User: The target is an acyl carrier protein from Actinomycetes: MTLQPTTSPLDVEELRAVVADALELPVEEVTDDARFKEDLDVDSLISLEIAVRIEEQYGIRIDDSDLADLGSFRRIAELVRDRVASRSAA
The starting binder is an antibody Fv: VH: EVQLVESGGGLVQPGRSLRLSCTTSGFTFNEYSMSWFRQAPGKGLEWVGFILSKTFGYTAEYAAFVKGRFTISRDDSRSIAYLQMTSLKPEDTAVYYCSRPGLRDYDKRYWGQGTLVTVSS VL: DILMTQTPLSLSVTPGQPASISCKSSQSVVKGKGYTYLYWYLQKPGQSPQLLIYEASNRASGVPERFSGSGSGTDFTLKIRRVEAEDVGVYYCMQSVELPPTFGQGTKVEIK

This is the structural model for those sequences.
């Protein structure tokens, strides 16, 4: 019979690769809680590039009020999960 | 062309189990979440749950009144989604629809034709 | 859960006359700067639901211009400028701003 669908977490490593590419950093440096500006020394405007990449990859909408949530990978993953759920429910 | 076809409905006694299948074609199944809705005869639409794609770990969510009794699953290699129903009650009598949401804001949601499940003594 | 309340639950309309359906949500269905997770569906007799309006006011592909949606926050309206025989069926509003997505009770539109 069909097993519990979630045998591993969200394919978070695919998302991490997208984010790391947008940051132009090795994926190993983009840990869940590393803060892009404070810990990784990344330009604060990179959130726009991340938003564009995520909108294209996952078919979700990210607006100006969401940009503050794009400061770490954990926050990005939470946003993506929330918006995919809303899209899937629509 | 996108197609979704539910099957497996029928008459069952309370307390029994039934598995519904949603056979799909015409799109890249593994990229989409899959949803189940239901509609009791003469009543309105009701969300049953969904299962996300592999990208999101196949996470499934359920309406409260079916949680613990129903399980949604998928077989990406065969492009089939499933709804496993256990401990069926007369209140579960409905036409069950599978549905594929859009990937993006402007994408169309597609619905199957539905399969009737009747739970009665 | 967000309760969606439709009024009226039934309409009997003379062909060519307007129809208006109200949908009120118990909480805001808007996220961010105005993305509105409010949808209108029509279920014609014997058919599966079909999308009419997405994001409160946008007509889905192939939906006639006589259909329009409006509203914001918690109060939404679907209007049919001139009802035609093919418009009979049950109309539902639905929110997907949070899980579980929920539907209004439905408004049955008939031709008299």
């Amino acid at each position: 019979m069909t097993l519990q669908p979630t045998t591993s977490p969200l394919d978070v490593e695919e998302l991490r690769a997208v984010v790391a590419d947008a940051l132009e950093l090795p994926v190993e440096e983009v840990t869940d809680d590393a803060r892009f500006k404070e810990d990784l020394d990344v330009d604060s405007l990179i959130s726009l590039e991340i938003a564009v990449r995520i909108e294209e990859q996952y078919g979700i909408r990210i607006d100006d009020s969401d940009l503050a949530d794009l400061g770490s990978f954990r926050r990005i993953a939470e946003l993506v999960r929330d918006r995919v759920a809303s899209r899937s429910a629509a | 062309e996108v197609q979704l076809v539910e099957s497996g409905g029928g008459l069952v006694q309370p307390g029994r189990s039934l598995r519904l299948s949603c056979t799909t074609s015409g799109f890249t199944f593994n990229e989409y979440s899959m949803s189940w809705f239901r509609q009791a005869p003469g009543k309105g639409l009701e969300w049953v749950g969904f299962i996300l794609s592999k990208t999101f770990g196949y996470t499934a969510e359920y309406a409260a009144f079916v949680k613990g009794r129903f399980t949604i699953s998928r077989d990406d290699s065969r492009s089939i989604a499933y709804l496993q129903m256990t401990s069926l009650k007369p209140e579960d009598t409905a036409v069950y629809y599978c549905s594929r949401p859009g990937l993006r804001d402007y994408d169309k949601r597609y619905w199957g034709q539905g399969t009737l499940v009747t739970v009665s003594s | 859960d967000i309760l969606m309340t439709q009024t009226p639950l039934s309409l009997s309309v003379t062909p060519g006359q307007p129809a208006s359906i109200s949908c009120k949500s118990s909480q805001s269905v808007v996220k961010g700067k105005g993305y509105t997770y409010l949808y209108w569906y029509l279920q014609k007799p014997g058919q599966s639901p079909q999308l009419l309006i997405y994001e409160a006011s946008n007509r889905a592909s192939g939906v006639p211009e006589r259909f329009s949606g409006s509203g914001s926050g918690t109060d939404f309206t679907l209007k049919i400028r001139r009802v035609e025989a093919e418009d009979v069926g049950v109309y539902y509003c639905m929110q997907s701003v949070e899980l579980p997505p929920t539907f209004g009770q439905g408004t049955k539109v008939e031709i008299k």
What is the site like?

Advisor: It combines an early stretch around P9 to E14, the helix end and loop from E55 to D63, the nearby S65 and D66, and the C-terminal helix and tail from V80 to A90. Structures and outcomes here are computed rather than measured, with each change in binding reflecting how a model rates the predicted interface. Antibody residues carry HC or LC, for heavy or light chain, and are numbered sequentially along each chain; unlabelled residues are the target's. The starting antibody is the initial working design, and the model cannot place it with confidence.

User: What comes of HC F56→T in CDR-H2, HC R104→G and HC D105→S in CDR-H3, and LC Y39→V in CDR-L1?

Advisor: The candidate comes out behind in the prediction. Every swap shrinks a side chain, but with no reliable pose before or after, contacts cannot explain the result.

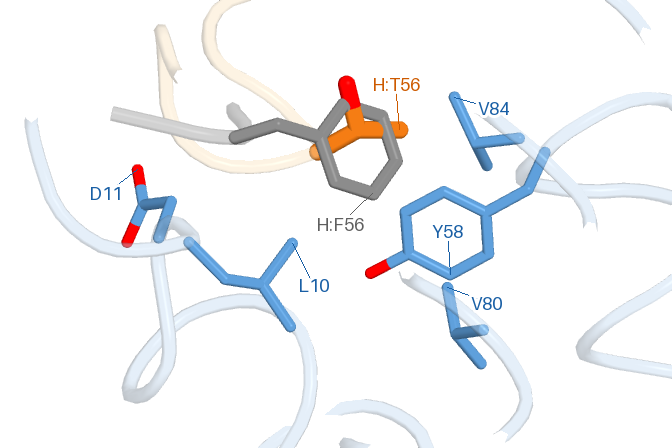
HC F56→T near L10, Y58 and V84, with the old side chain gray, the new one orange and target residues blue. Only one of the repeated predictions is pictured each time, with dashes for its possible hydrogen bonds; only those that persist from model to model count as bonds in the text.

User: And HC R109→L in CDR-H3 with LC S96→D in CDR-L3?

Advisor: The predicted effect is negative. The pair makes the loops more negatively charged, and the antibody's placement remains uncertain.

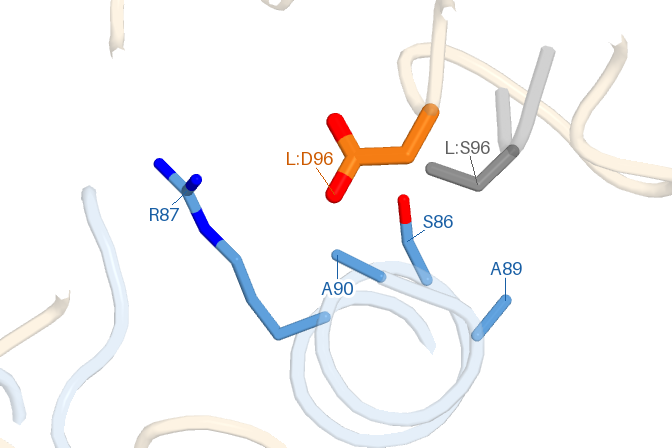
LC S96→D with S86, R87, A89 and A90.

User: What about HC F50→E in CDR-H2?

Advisor: The modelled interface deteriorates. An acid replaces an aromatic ring, again without a dependable pose to interpret, so the starting antibody stays the working design.

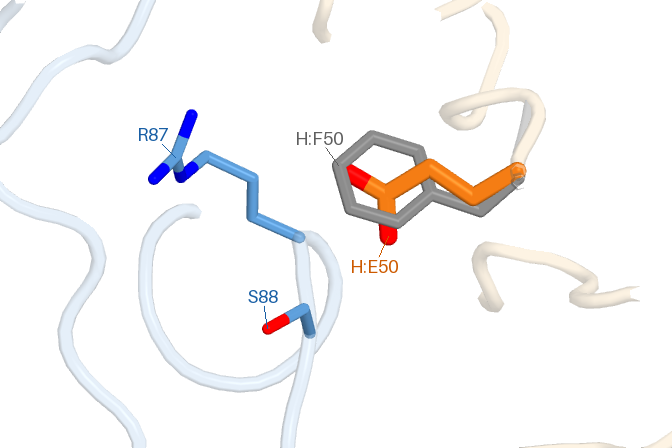
HC F50→E overlaid near R87 and S88.

User: How do HC T55→H, HC F56→W and HC G57→Y in CDR-H2 fare with LC Y35→D in CDR-L1?

Advisor: They come out ahead in the prediction, and this becomes the working design. A defined pose now appears. HC W56 lies against V80, R81 and V84, HC Y57 rests on L10, and HC H55 grazes D11, while LC D35 forms a salt bridge with R83. Rings covering hydrophobic side chains and an acid meeting an arginine both make chemical sense, though no single swap can take the credit.

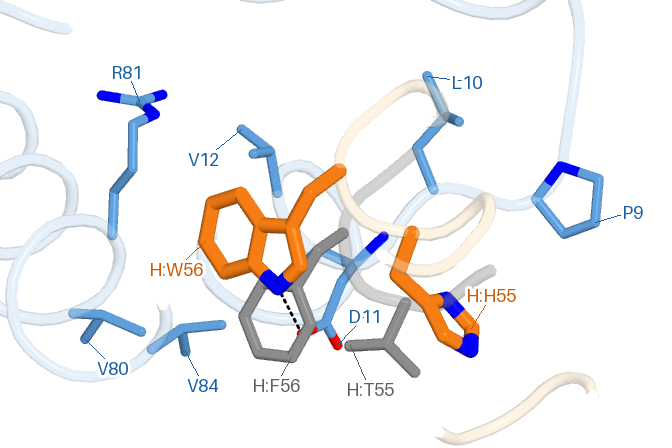
HC F56→W and HC T55→H with L10, D11, V80, R81 and V84.

User: What does LC S96→E do in CDR-L3?

Advisor: The modelled interface deteriorates sharply, and the pose becomes unreliable. In the working design, LC S96 hydrogen bonds with S86, involving backbone atoms on both sides, and sits against A89 and A90. Such a close approach probably leaves little room for a long, charged side chain.

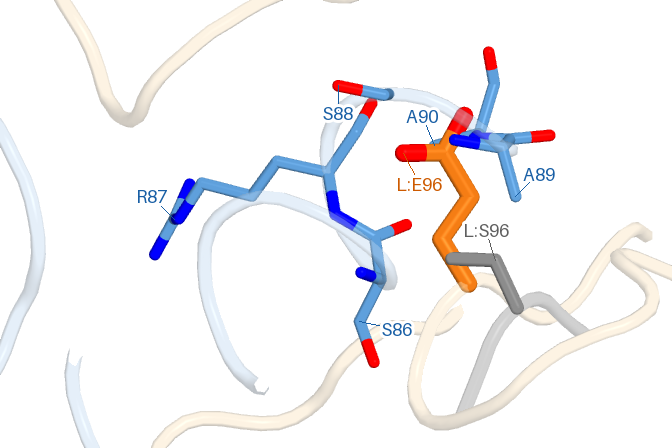
LC S96→E overlaid near S86, A89 and A90.

User: And HC S33→T in CDR-H1 with HC F50→D?

Advisor: This candidate falls far behind in the prediction and has no dependable placement. HC S33 normally hydrogen bonds to S88, and HC F50 covers A85, S88 and A89. Aspartate seems a poor cover for alanines, although threonine's extra methyl could also crowd S88.

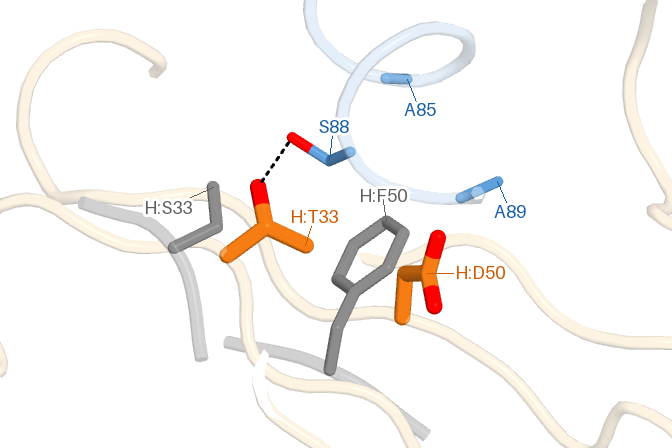
HC F50→D and HC S33→T with A85, S88 and A89.

User: What about LC S96→N?

Advisor: The predicted effect is strongly negative, and the model again loses the pose. Asparagine is neutral and can hydrogen bond, yet it does not stand in for serine against S86. Aspartate, in an earlier pair, and glutamate also fall behind, so size looks a likelier common problem than charge.

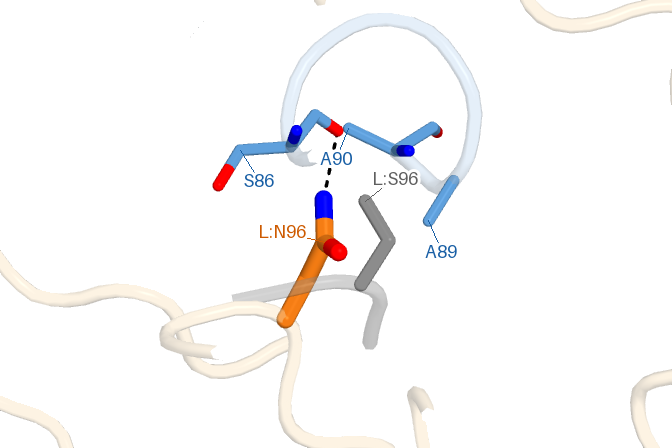
LC S96→N with S86, A89 and A90.

User: How does LC L99→Y in CDR-L3 turn out?

Advisor: It lands well behind in the prediction, with no trustworthy pose. The leucine only brushes A89, so that contact hardly explains the loss. A larger, rigid ring may crowd the target's tail or disturb its own loop.

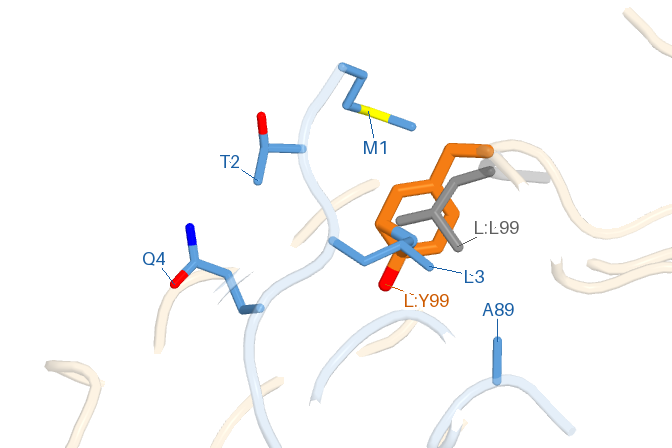
LC L99→Y with M1 to Q4 and A89.

User: What of HC S33→I, HC Y57→K, LC Y39→L and, in CDR-H2, HC L52→F?

Advisor: The modelled interface deteriorates and the placement turns uncertain. The swaps remove the HC S33 hydroxyl that bonds to S88, the HC Y57 ring on L10 and the LC Y39 ring on A90. They also enlarge HC L52, which lightly touches V84 and S88. Any of these could contribute.

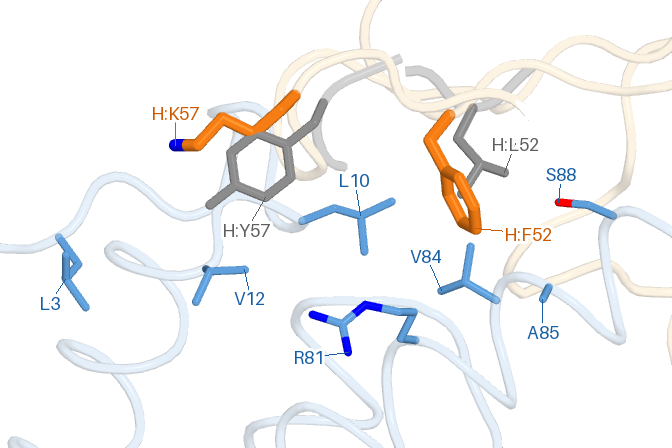
HC Y57→K and HC L52→F with L10, V84, A85 and S88.

User: And LC E55→D in CDR-L2 with LC E98→Q in CDR-L3?

Advisor: The predicted effect is strongly positive, and both swaps enter the working design. LC E55 pairs with R61 and R87, whereas the shorter LC D55 pairs with R87 alone. LC position 98 has no lasting target contact either way. The pose shifts, bringing HC H55 onto G59 and HC W56 onto P9, with a hydrogen bond from HC W56 to the Y58 backbone. The gain may come from this reseating, but which swap drives it is unclear.

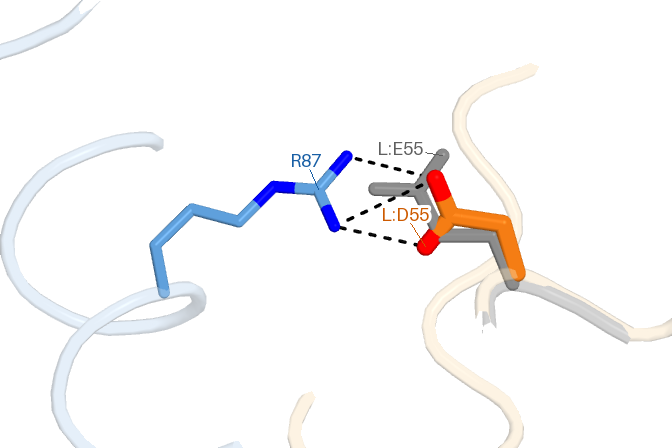
LC E55→D overlaid beside R87.

User: What does LC M94→I do in CDR-L3?

Advisor: It drops far behind in the prediction. Both side chains touch A90, but the pose moves. HC S33 loses its packing on S88, and the new contacts with G59 and P9 go. Hydrogen bonds appear to R83 and the S88 backbone, while LC D35 approaches the like-charged D63. Branched isoleucine may accommodate the tail less well than flexible methionine.

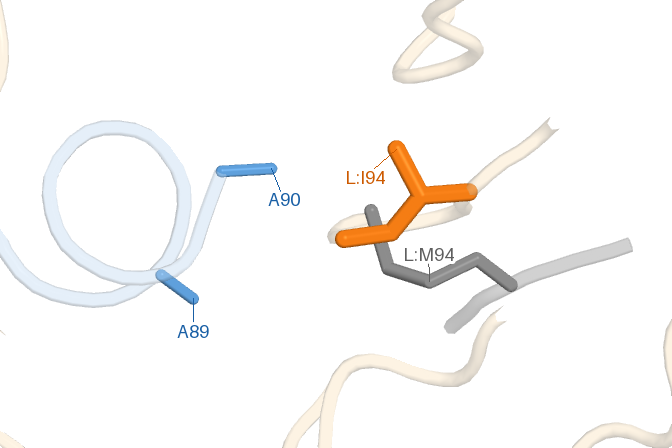
LC M94→I with A89 and A90.

User: How about HC R104→V and HC Y106→L in CDR-H3, with LC D35→E and LC Y37→R in CDR-L1?

Advisor: The modelled interface deteriorates badly, leaving no reliable pose. In the working design, HC R104 runs along G59, I60 and R61, hydrogen bonding to that loop. HC Y106 lies on R61 and R87, LC Y37 on S86 and R87, and LC D35 pairs with R83. Removing rings and bringing an arginine toward R87 could both hurt, but the effects cannot be separated.

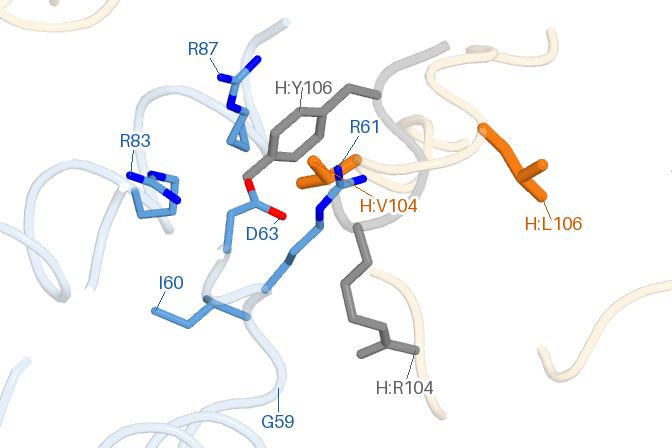
HC R104→V and HC Y106→L overlaid near G59, I60, R61 and R87.

User: And HC W56→Y with HC R104→Q?

Advisor: The predicted effect is heavily negative, and the placement becomes uncertain. HC W56 nestles among P9, L10, Y58, V80 and V84 and bonds to the Y58 backbone. Tyrosine could put a hydroxyl into that greasy patch, while glutamine lacks the reach and charge of HC R104 at the G59 loop. Either may be responsible.

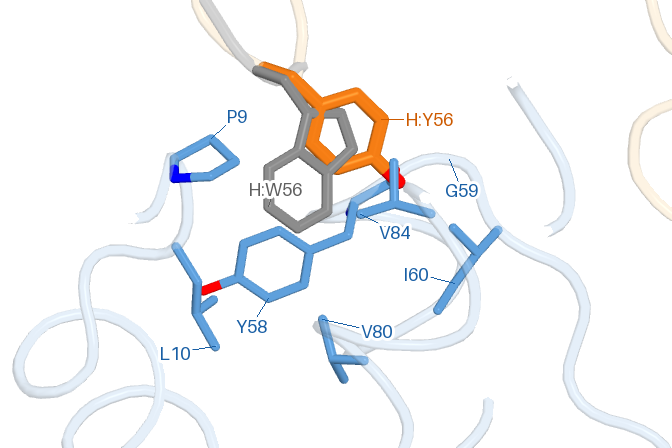
HC W56→Y overlaid among P9, L10, Y58, V80 and V84.

User: What happens with HC Y106→T and HC R109→L?

Advisor: The pair comes out far behind in the prediction. Threonine keeps none of the tyrosine's steady contact with R61 and R87. Leucine still touches A90 but cannot make the arginine's hydrogen bond to its backbone. In the shifted pose, HC D105 pairs with R87 and LC K31 bonds to S86, while CDR-H2 loses contacts with P9, G59 and the Y58 backbone. The missing ring is a plausible cause, though it is not isolated.

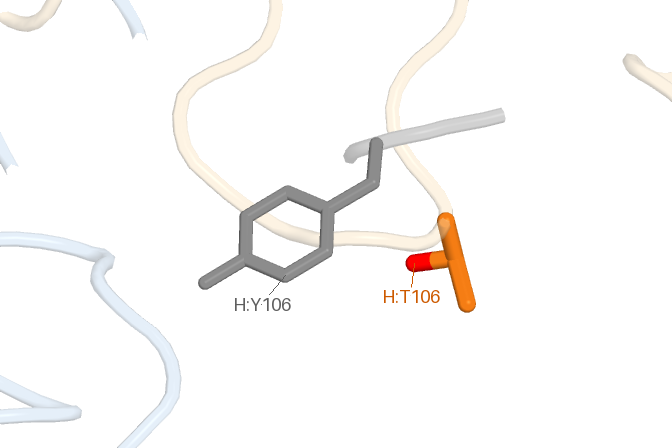
HC Y106→T in overlay, with no target residue close enough to be drawn.

User: What about HC R109→N alone?

Advisor: The modelled interface improves, and this becomes the working design. Asparagine gives up the arginine's hydrogen bond and only skims A90, so the local contacts do not explain the gain. Elsewhere, HC F50 picks up A85, and HC H55 trades contacts with G59 and the Q57 backbone for packing and a hydrogen bond with E14. HC W56 leaves P9. A smaller polar residue may let the target settle differently.

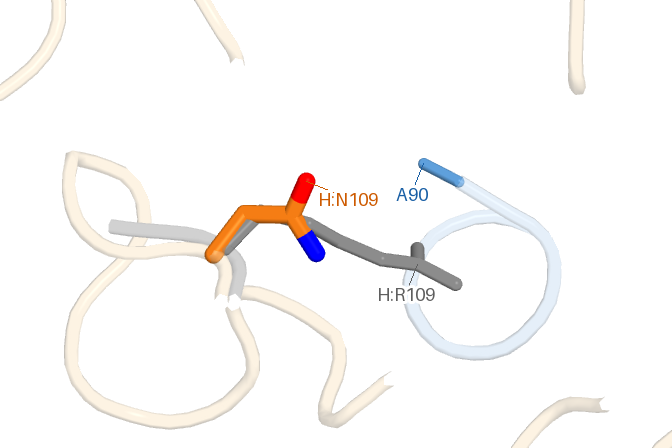
HC R109→N overlaid beside A90.

User: How does LC Y39→F fare?

Advisor: Its predicted effect is large and negative. The ring still meets A90, but the hydrogen bond to R87 disappears with the hydroxyl. Farther away, HC H55 moves from E14 and Q57 to D11, and HC E31 meets P9. Since the swap removes only that hydroxyl, the bond probably helps position the target. Valine and leucine, in earlier candidates that fall behind, lack it too.

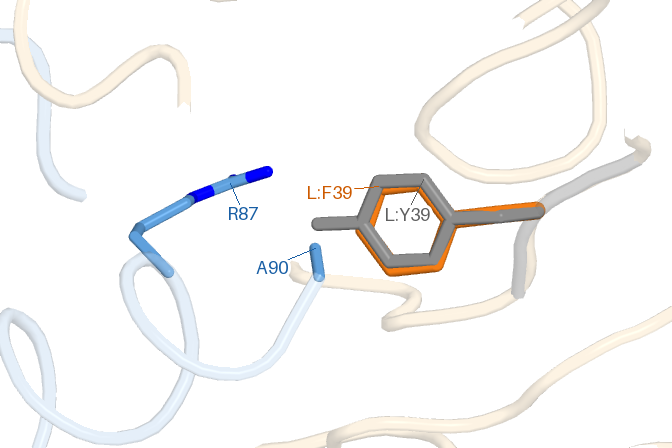
LC Y39→F overlaid with R87 and A90.

User: And HC Y106→P with LC Y37→F?

Advisor: The modelled interface deteriorates greatly. Proline still touches R61 and R87 but loses the tyrosine's contact with I60 and its hydrogen bond to the R61 backbone. LC F37 keeps S86 but lets go of R87. The pose shifts, with HC F50 leaving A85 and HC Y57 replacing HC H55 as a hydrogen-bond partner of E14. Both swaps reduce contact around the arginines, which may explain the drop.

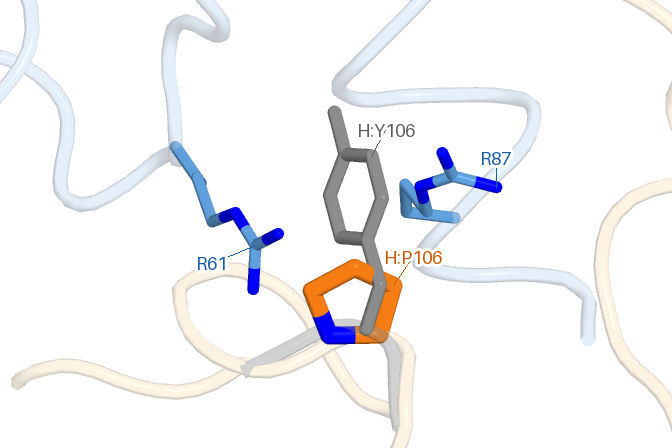
HC Y106→P overlaid with R61 and R87.

User: What comes of HC W56→F with HC G102→P in CDR-H3?

Advisor: This candidate comes out ahead in the prediction and becomes the working design. Phenylalanine keeps Y58 and V84, exchanging V80 and R81 for P9 and L10. Proline rests on A90, where glycine only grazes R87, and may stiffen the loop. HC H55 and HC Y57 gain hydrogen bonds to D11, and HC T59 reaches P9, although the HC S35 bond to the S88 backbone and some packing on E14 and S86 are lost. The credit cannot be divided between the swaps.

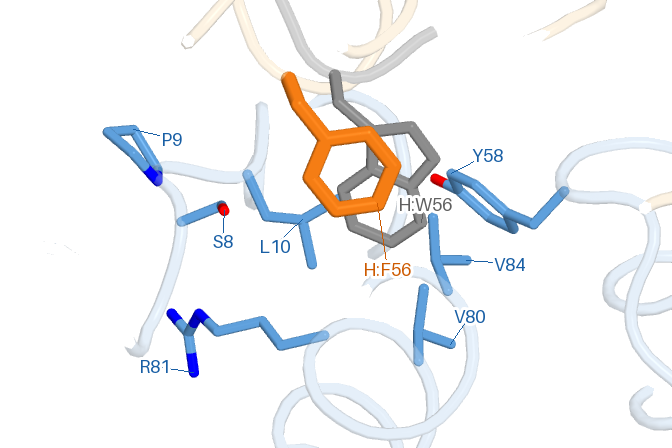
HC W56→F with P9, L10, Y58, V80, R81 and V84.

User: Which design is best overall?

Advisor: The one just described, which is far ahead of the start in the prediction and has a confidently modelled interface. It carries HC T55→H, HC G57→Y, HC G102→P, HC R109→N, LC Y35→D, LC E55→D and LC E98→Q, with HC position 56 back at phenylalanine.

Its sequence is: VH: EVQLVESGGGLVQPGRSLRLSCTTSGFTFNEYSMSWFRQAPGKGLEWVGFILSKHFYYTAEYAAFVKGRFTISRDDSRSIAYLQMTSLKPEDTAVYYCSRPPLRDYDKNYWGQGTLVTVSS VL: DILMTQTPLSLSVTPGQPASISCKSSQSVVKGKGDTYLYWYLQKPGQSPQLLIYDASNRASGVPERFSGSGSGTDFTLKIRRVEAEDVGVYYCMQSVQLPPTFGQGTKVEIK

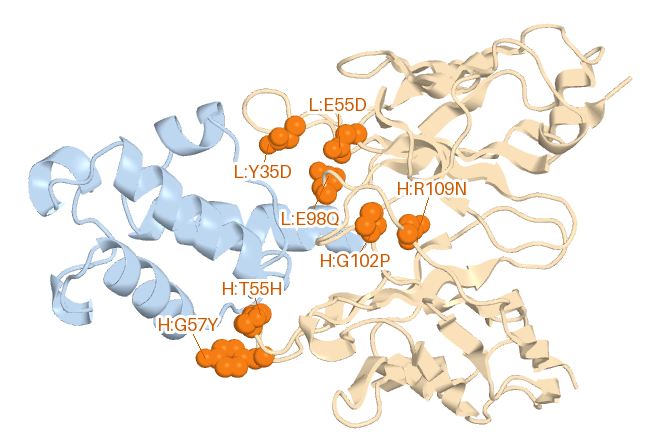
The whole final complex, with the target pale blue, the binder pale orange and side chains that differ from the start as orange spheres.

User: What does this target want from a binder?

Advisor: The predictions favor a close fit around its C-terminal end. That means small serines at LC 96 for S86 and HC 33 for S88, phenylalanine at HC 50 over A85 and A89, and methionine at LC 94 and proline at HC 102 against A90. R87 is met by LC D55 and the tyrosines LC Y37, LC Y39 and HC Y106, while R83 pairs with LC D35, despite that acid's closeness to D63 and D66.

Across the site, they favor HC R104 bonding to the backbone from E56 to G59, a hydrophobic ring at HC 56 among P9, L10, Y58 and V84, and hydrogen-bonding rings at HC 55 and HC 57 near D11 and E14. At the edge, HC 109 does better as asparagine than as arginine.

Single swaps argue most clearly against enlarging LC S96, putting tyrosine at LC 99 or isoleucine at LC 94, removing the LC Y39 hydroxyl, or placing an acid at HC 50. Replacing HC S33, HC R104, HC Y106 or LC Y37 also looks unfavorable in the predictions, though that evidence comes only from combined swaps.